A nanobody against a bacterial alpha/beta hydrolase

The binder covers a patch of loops and helices on a bacterial alpha/beta hydrolase, where proline, valine and aromatic side chains lie among charged residues and exposed backbone groups.

Target sequence: MNKVNSNHSVYVLVHGAWHGGWCWKKVKALLEPKGHMVYTPTLTGLGERSHLLTPKIDLSTHIEDIVSMLEYEDLYNVILVGHSYAGMVISGVAEKVANRISRLVYLDAFLPEDKKSIVDYLVIPSLNTIVSSKGDGWRIPFLGTLEDLGVRDRKDIDWVKVRVGDQPYKTFTETIDLTQRGSNIPGTFIQLSRFPWFVDAGERAKRMGFNYYQMLSGGHNAMISAPNETALSILQIP

Starting nanobody: EVQLVESGGGLVQAGGSLRLSCVASGIDVREYQLAWYRQPPGNERDWVATIKGDNTYYADSVKGRFTVSRDNAKNTLYLQMNSLEPEDTATYYCWDFGEFIWGQGTLVTVSS

In silico complex, binder last:
Amino acid sequence: MNKVNSNHSVYVLVHGAWHGGWCWKKVKALLEPKGHMVYTPTLTGLGERSHLLTPKIDLSTHIEDIVSMLEYEDLYNVILVGHSYAGMVISGVAEKVANRISRLVYLDAFLPEDKKSIVDYLVIPSLNTIVSSKGDGWRIPFLGTLEDLGVRDRKDIDWVKVRVGDQPYKTFTETIDLTQRGSNIPGTFIQLSRFPWFVDAGERAKRMGFNYYQMLSGGHNAMISAPNETALSILQIP
Amino acid sequence: EVQLVESGGGLVQAGGSLRLSCVASGIDVREYQLAWYRQPPGNERDWVATIKGDNTYYADSVKGRFTVSRDNAKNTLYLQMNSLEPEDTATYYCWDFGEFIWGQGTLVTVSS
């Protein structure tokens, strides 16, 4: 019926470390009534796919999760959104299937350089000890608190707490290979002022000519704590 | 065991200056990623400044007025606050965002 409506977009919202597609529930509910197609895939080993968690899961696994989803769903002109860790994932996806992606959106996310991994950008001195003592040598348990990520509503805390899971260690240590394949895809970086892991990525995004703005509410997990503002920020992508 | 202890807070007149200290133990301030946050009365904690390696980053509200630095010999992070305004009134926290360790906070009150 809306054959002339070229303003209906295809969104693929990729969750960050420890989370799952479930974290986008409120944002998806705000976007879909506007006529958009919204996909919220869950990366292998996380969320409702936690039964697949194994030591072999790495960044390449998660990149392939999204590449395969785009191919099997026959998606083109995708606005590909990566939260946090998923900045690595969406960058790798763009490298492989640039022709399917119209926009890249880094929501308070890593913005990787060629041959880098997350541990090149994020120093966690106890990481190896935590992985060995609490992760059987290959899993990273959820670090920090939900309050540090901006989730302060009691109902949201209770809801998130039972859904976060361990992150495969190799997803943080595998380096990414970037050969400029996705360099022509317009990029947007949305900085959350309350989470300092990504201030350097935001500055790099500016130097690369990305659209850049700060979201002043919600904290790092704004898709949960400030879903209206998060949805508006995503809808404003030019 | 990682501990961060802030000090240097107090009452200061608008236009004045104050230097906050964050003394670290159990980590090496040279190799770690540290941030200053503040919590105004009745509000959430807001990011103020970050030191990450040799780079420093500031919230727009404090750029040009606040400077973060470190003293490696004392294993201490500093926040030099100049041209203070009543809006800077808050409890200031030091945060190791690699270890997710907060200090206890130090109160700064800026009177008009």
């Amino acid at each position: 019926m809306n054959k002339v409506n070229s303003n209906h977009s295809v969104y693929v919202l990729v969750h960050g470390a420890w989370h799952g597609g479930w974290c986008w529930k409120k944002v998806k509910a705000l976007l879909e009534p506007k006529g958009h197609m919204v996909y919220t895939p869950t990366l292998t080993g996380l969320g409702e796919r936690s039964h697949l968690l194994t030591p072999k899961i790495d960044l390449s696994t998660h990149i392939e999760d999204i590449v395969s989803m785009l191919e099997y769903e026959d998606l083109y002109n995708v606005i590909l959104v990566g939260h946090s860790y998923a900045g690595m994932v969406i960058s790798g996806v763009a490298e492989k299937v640039a022709n399917r992606i119209s926009r890249l959106v880094y929501l308070d996310a890593f913005l990787p350089e060629d041959k880098k991994s997350i541990v090149d950008y994020l120093v966690i001195p106890s990481l190896n000890t935590i992985v060995s003592s609490k992760g059987d040598g290959w899993r990273i348990p959820f670090l920090g608190t939900l309050e540090d990520l901006g989730v302060r509503d009691r109902k949201d805390i209770d809801w998130v707490k039972v859904r976060v899971g361990d992150q495969p260690y190799k997803t943080f240590t595998e380096t990414i290979d970037l050969t400029q394949r996705g360099s022509n895809i317009p990029g947007t970086f949305i900085q959350l002022s309350r989470f300092p892991w990504f201030v350097d990525a935001g500055e790099r995004a500016k130097r690369m000519g990305f659209n850049y703005y700060q979201m002043l509410s919600g904290g790092h997990n704004a898709m949960i704590s400030a879903p209206n503002e998060t949805a508006l920020s995503i809808l404003q992508i030019p | 065991e990682v501990q961060l202890v802030e000090s240097g807070g107090g009452l200061v007149q608008a236009g004045g200056s104050l230097r906050l200290s964050c003394v670290a133990s159990g980590i090496d301030v040279r190799e770690y990623q540290l941030a200053w946050y503040r919590q105004p009365p009745g509000n959430e904690r807001d990011w103020v400044a970050t030191i990450k390696g040799d780079n420093t980053y500031y919230a727009d509200s404090v750029k040009g007025r606040f400077t973060v630095s470190r003293d490696n010999a004392k294993n201490t992070l500093y926040l030099q606050m100049n041209s203070l305004e009543p809006e800077d009134t808050a409890t200031y926290y030091c945060w190791d965002f690699g270890e997710f360790i907060w200090g206890q906070g130090t109160l700064v009150t800026v009177s008009s």

All structures and binding effects here are computed, not measured, and may be mistaken. Numbering runs sequentially along each chain rather than following an antibody scheme.

At the start, the binder's CDR1 loop meets target V123 and P125, while CDR2 reaches the helix carrying V199, D200 and E203. CDR3 lies against several target loops, including F195 to W197, and framework residues form salt bridges with target R152 and R194. Each candidate makes substitutions in the template, meaning the best binder so far, and is compared with it.

Once the Y57L+F97L variant is made, the binder is predicted to hold the target more loosely. In CDR2, leucine 57 keeps target V199 but loses the tyrosine's packing against D200 and E203. In CDR3, leucine 97 still meets target P196 and W197. Binder Q33 and K52 also lose hydrogen bonds. The shorter reach at 57 is a plausible cause, though the pair cannot separate the effects. The template stays.

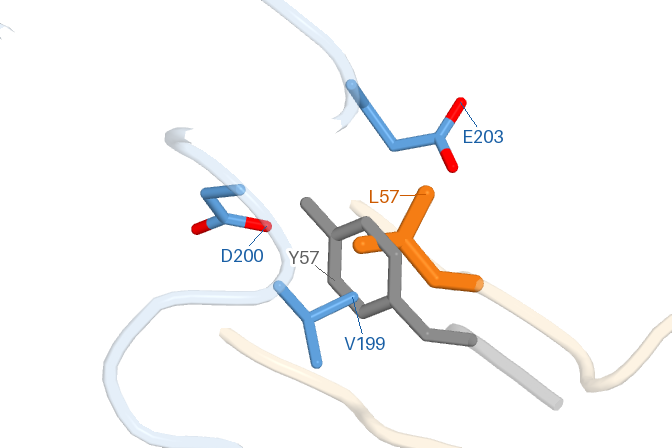
Y57L beside target V199, D200 and E203, with the old side chain gray, the new one orange and target residues blue. Here and below, any dashes link polar atoms that lie close in one sampled model; the text follows the consensus of the predictions, so the two can differ.

Here is how the K52R variant fares: its modelled binding is far worse. Arginine keeps this CDR2 position's salt bridge to target D200 but loses the hydrogen bond to the W197 backbone. Binder Q33 and F97 also lose their bonds to target V123 and W197, respectively. Charge alone seems insufficient, perhaps because the broad guanidinium group cannot fit where lysine's compact amine does. Lysine stays.

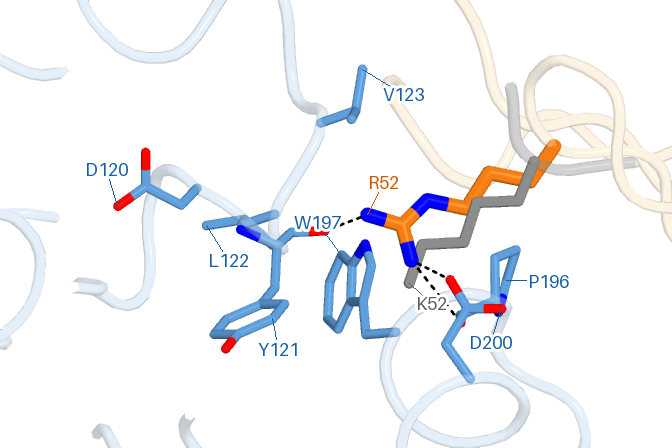
K52R among target residues including Y121, W197 and D200.

The forecast for Y32R is a possible affinity loss. In CDR1, arginine rests against target P125 as tyrosine does and adds a hydrogen bond to the V123 backbone. Meanwhile binder Q33 switches its bond from target V123 to W197, and binder K52 loses its own bond to W197. A new hydrogen bond may simply displace existing ones. The template is unchanged.

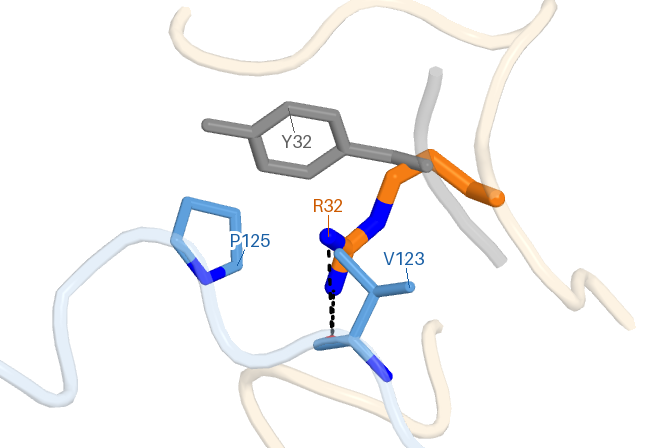
Y32R beside target V123 and P125.

A change is made to the binder: Y57R+E99Y. The predicted outcome is a large decline. In the template, Y57 lies along the target helix and CDR3's E99 hydrogen-bonds to target S126. The candidate cannot be placed reliably on the target, so there are no new contacts to explain the result, and it is dropped.

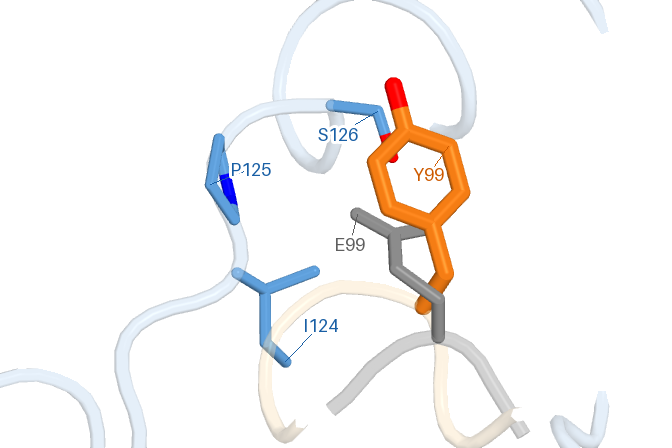
E99Y beside target I124, P125 and S126.

Once F97I is introduced, the binder is predicted to hold the target more tightly. Isoleucine preserves the packing against target P196 and W197 and the backbone hydrogen bond to W197, while binder F100 gains contact with target L149. A smaller, branched side chain may let CDR3 settle better in this setting. This candidate becomes the template.

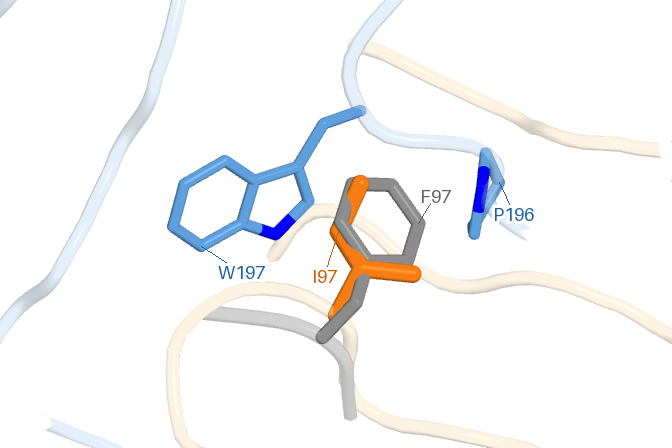
F97I against target P196 and W197.

Here is the picture for T50H+Y57F: computed binding is far worse. In CDR2, histidine keeps threonine's contact with target V199, adds P196 and hydrogen-bonds to D200. However, phenylalanine 57 only grazes the helix that tyrosine covers, binder Q33 leaves target V123, and binder Y37 leaves target P196. The bulkier histidine, the missing hydroxyl or both could be responsible. Neither substitution is kept.

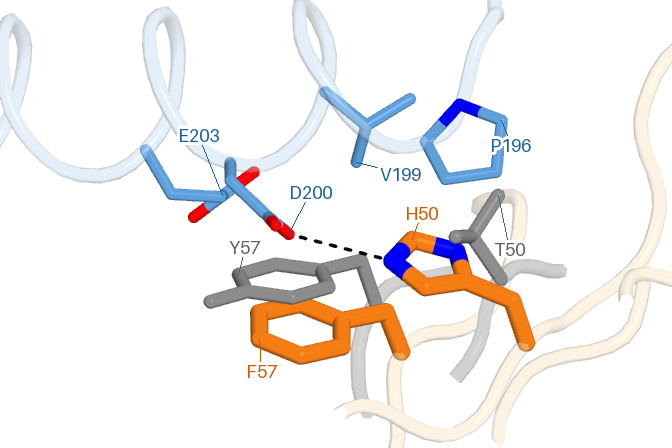
T50H+Y57F near target P196, V199, D200 and E203.

The forecast for Y57R+G98S is a possible large loss of affinity. The template's G98, in CDR3, only brushes target V123, I124 and W197, whereas Y57 rests on the helix. No dependable bound arrangement emerges, so the template stays. Both candidates containing Y57R share this fate, which casts suspicion on arginine despite the acidic target residues nearby, but neither tests it alone.

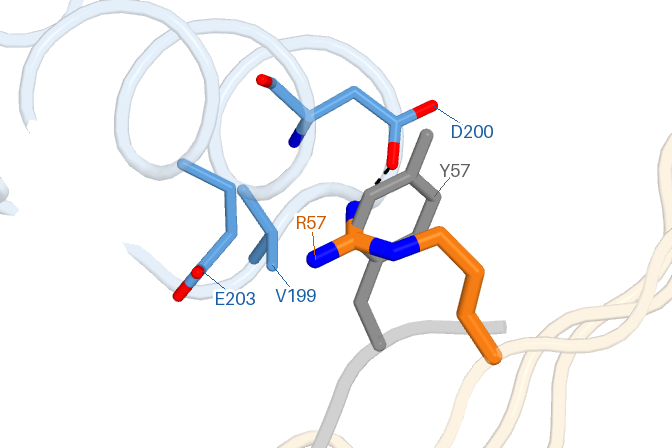
Y57R beside target V199, D200 and E203.

The binder next receives T50V+D54E, and the predicted outcome is an improvement. Valine replaces threonine's hydroxyl with a methyl group and touches target P196 as well as V199, a sensible match for nonpolar partners. Position 54, also in CDR2, has no lasting target contact before or after. Framework W47 now meets target R194, and binder D46 trades its salt bridge with that arginine for packing and a backbone hydrogen bond. Both substitutions enter the template.

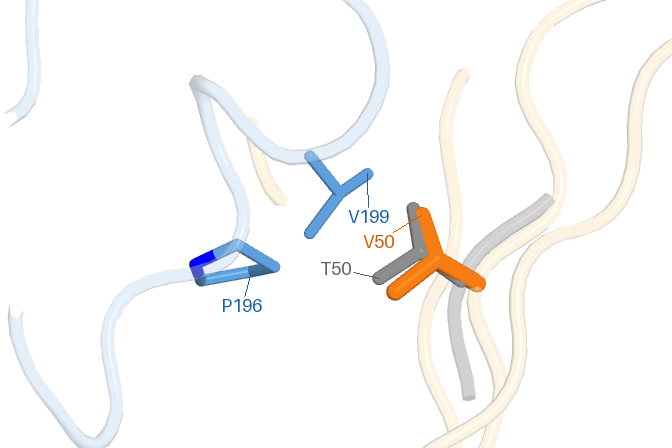
T50V against target P196 and V199.

Once E54D is made, the binder is expected to bind much as before. Neither acid engages the target steadily. This reversal is informative because it leaves valine 50 in place, so the preceding gain can be assigned to T50V. The template retains E54.

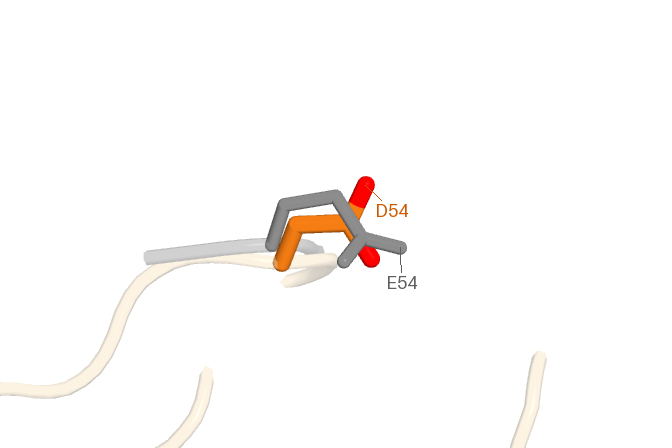
E54D, with no target residue close enough to be drawn.

Here is how I97F fares: modelled binding is about the same. Phenylalanine keeps the contacts with target P196 and W197 and adds L122, while binder W95 shifts from target F195 to W197. Isoleucine's earlier advantage does not reappear, so it may depend on the surrounding residues. I97 stays.

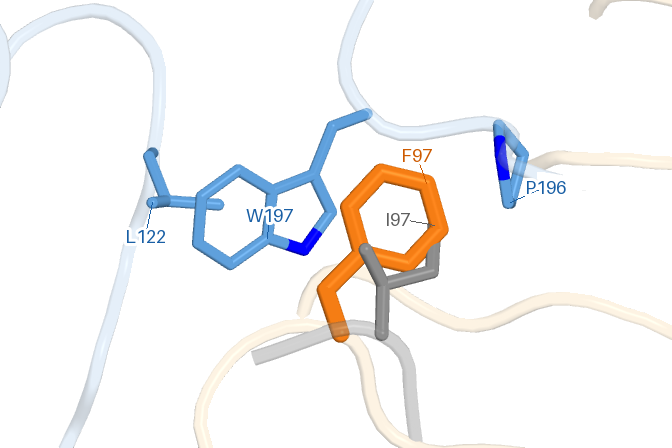
I97F among target L122, P196 and W197.

The forecast for Y32N is a possible affinity gain. Asparagine rests against target P125 just as tyrosine does, so that contact needs no aromatic ring. Elsewhere, binder K52 loses its hydrogen bond to the backbone of target Y121. The contacts do not explain the improvement. N32 joins the template.

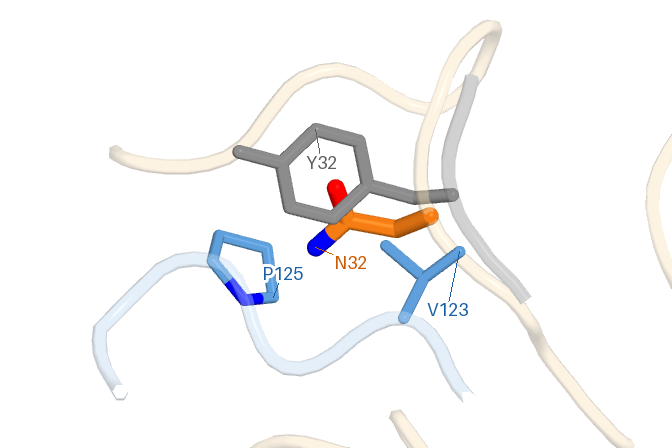
Y32N beside target V123 and P125.

A change is made to the binder: N32Y+I97V. The computed outcome is a decline. Tyrosine 32 still touches target P125. Valine 97 keeps target W197 but no longer reaches P196, and binder W95 loses target F195. Undoing Y32N probably costs something, and the shorter side chain at 97 may add to that. The template stands.

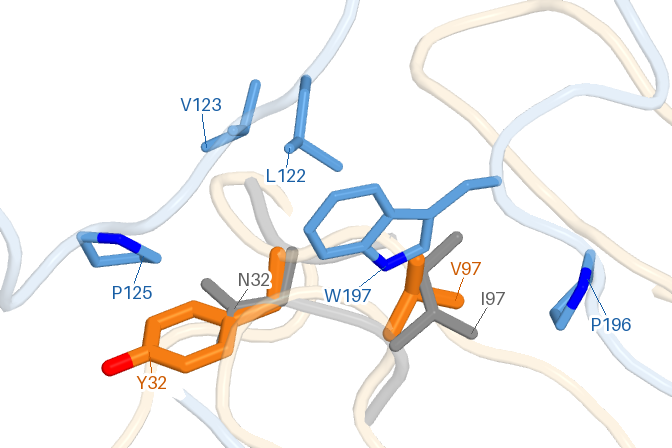
N32Y+I97V near target residues including P125, P196 and W197.

Once G98F is introduced, the binder is predicted to hold the target far more loosely. Where glycine makes only glancing contact, phenylalanine presses against target L122, I124 and W197. Its binder neighbour E99, however, loses its packing against target P125 and S126 and its bond to the S126 backbone. The ring may push CDR3 out of position, or the loop may need glycine's flexibility. Glycine stays.

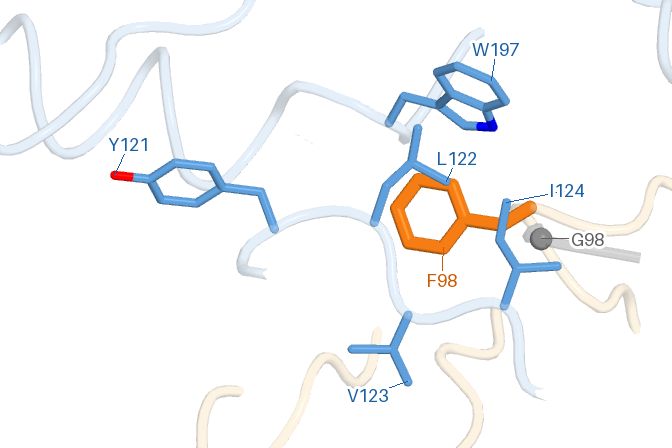
G98F among target residues including L122, I124 and W197.

Here is the picture for I97L+E99Q: expected binding is about the same. Leucine reproduces isoleucine's contacts with target P196 and W197. Glutamine keeps target P125 and a hydrogen bond to S126, although the bond to that serine's backbone goes and binder F100 loses target D148. The charge at 99 appears dispensable in this pairing. The template is unchanged.

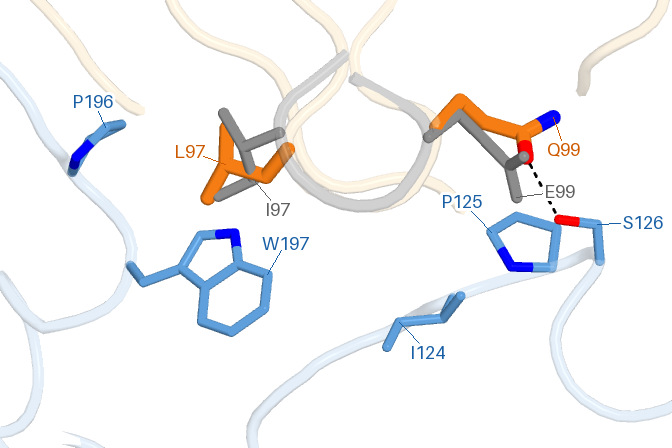
I97L+E99Q near target P125, S126, P196 and W197.

The forecast for I97L alone is little or no change in affinity. The packing against target P196 and W197 and the backbone hydrogen bond persist, while binder E99 loses its packing against target S126. The two isomers seem interchangeable here, which suggests that E99Q is also roughly neutral. The template keeps I97.

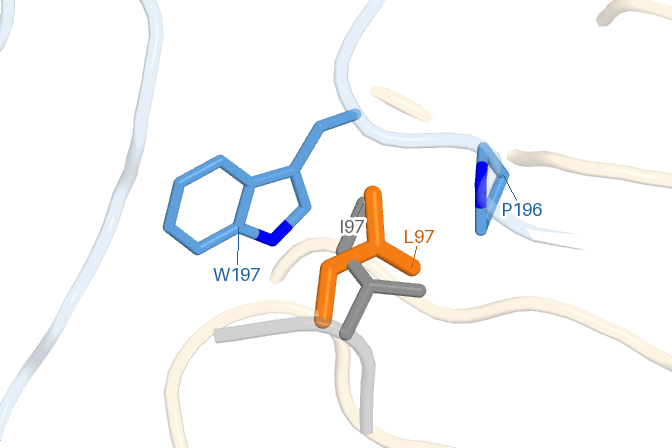
I97L against target P196 and W197.

The binder receives N32F+F100V, and the predicted outcome is a decline. Phenylalanine 32 maintains the contact with target P125. In CDR3, F100 spans target L143, G144, D148, F195 and W197, whereas valine reaches only G144. Binder Y37, V50 and W95 lose contacts too, though W47 and K52 gain some. Removing the large ring is a likely cause, but giving up N32 may also contribute. Neither substitution is kept.

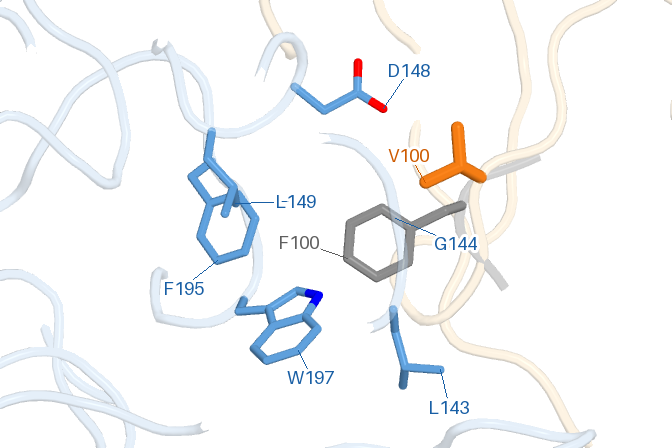
F100V among target L143, G144, D148, L149, F195 and W197.

The best design overall carries Y32N+T50V+D54E+F97I. It is predicted to bind far better than the starting nanobody, and its interface is modelled with confidence.

Final sequence: EVQLVESGGGLVQAGGSLRLSCVASGIDVRENQLAWYRQPPGNERDWVAVIKGENTYYADSVKGRFTVSRDNAKNTLYLQMNSLEPEDTATYYCWDIGEFIWGQGTLVTVSS

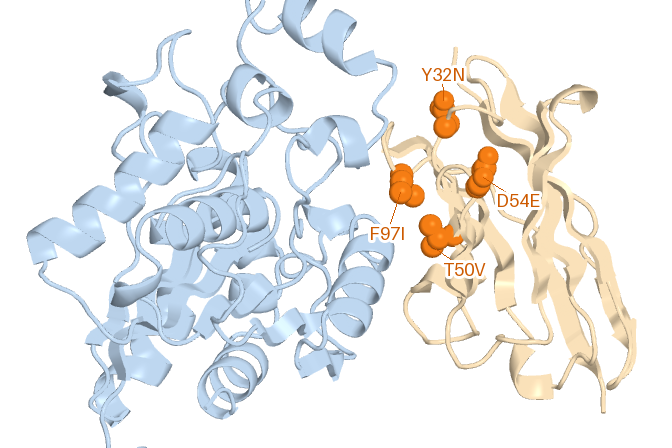
The final complex, with the target pale blue, the binder pale orange and side chains that differ from the start as orange spheres.

For this target, the predictions favor close nonpolar packing over F195, P196, W197 and V199. The binder supplies it with W47, W95, F100, a compact valine at 50 and a hydrophobic residue at 97, where isoleucine, leucine and phenylalanine fare similarly once V50 is present. Around that core, they favor lysine at binder 52 to join target D200 and the W197 backbone, asparagine at binder 32 beside target P125, and glutamate or glutamine at binder 99 to hydrogen-bond with target S126. Binder Q33, Y37, E44, D46 and W102 add polar contacts whose importance is untested, while position 54 accepts either acid.

The predictions disfavor arginine at binder 32 or 52 and a bulky ring in place of G98. They also support keeping binder Y57 and F100, with less certainty because both are replaced only alongside other substitutions. Above all, they discourage gaining a contact at one position while dislodging the hydrogen bonds and packing of its neighbours.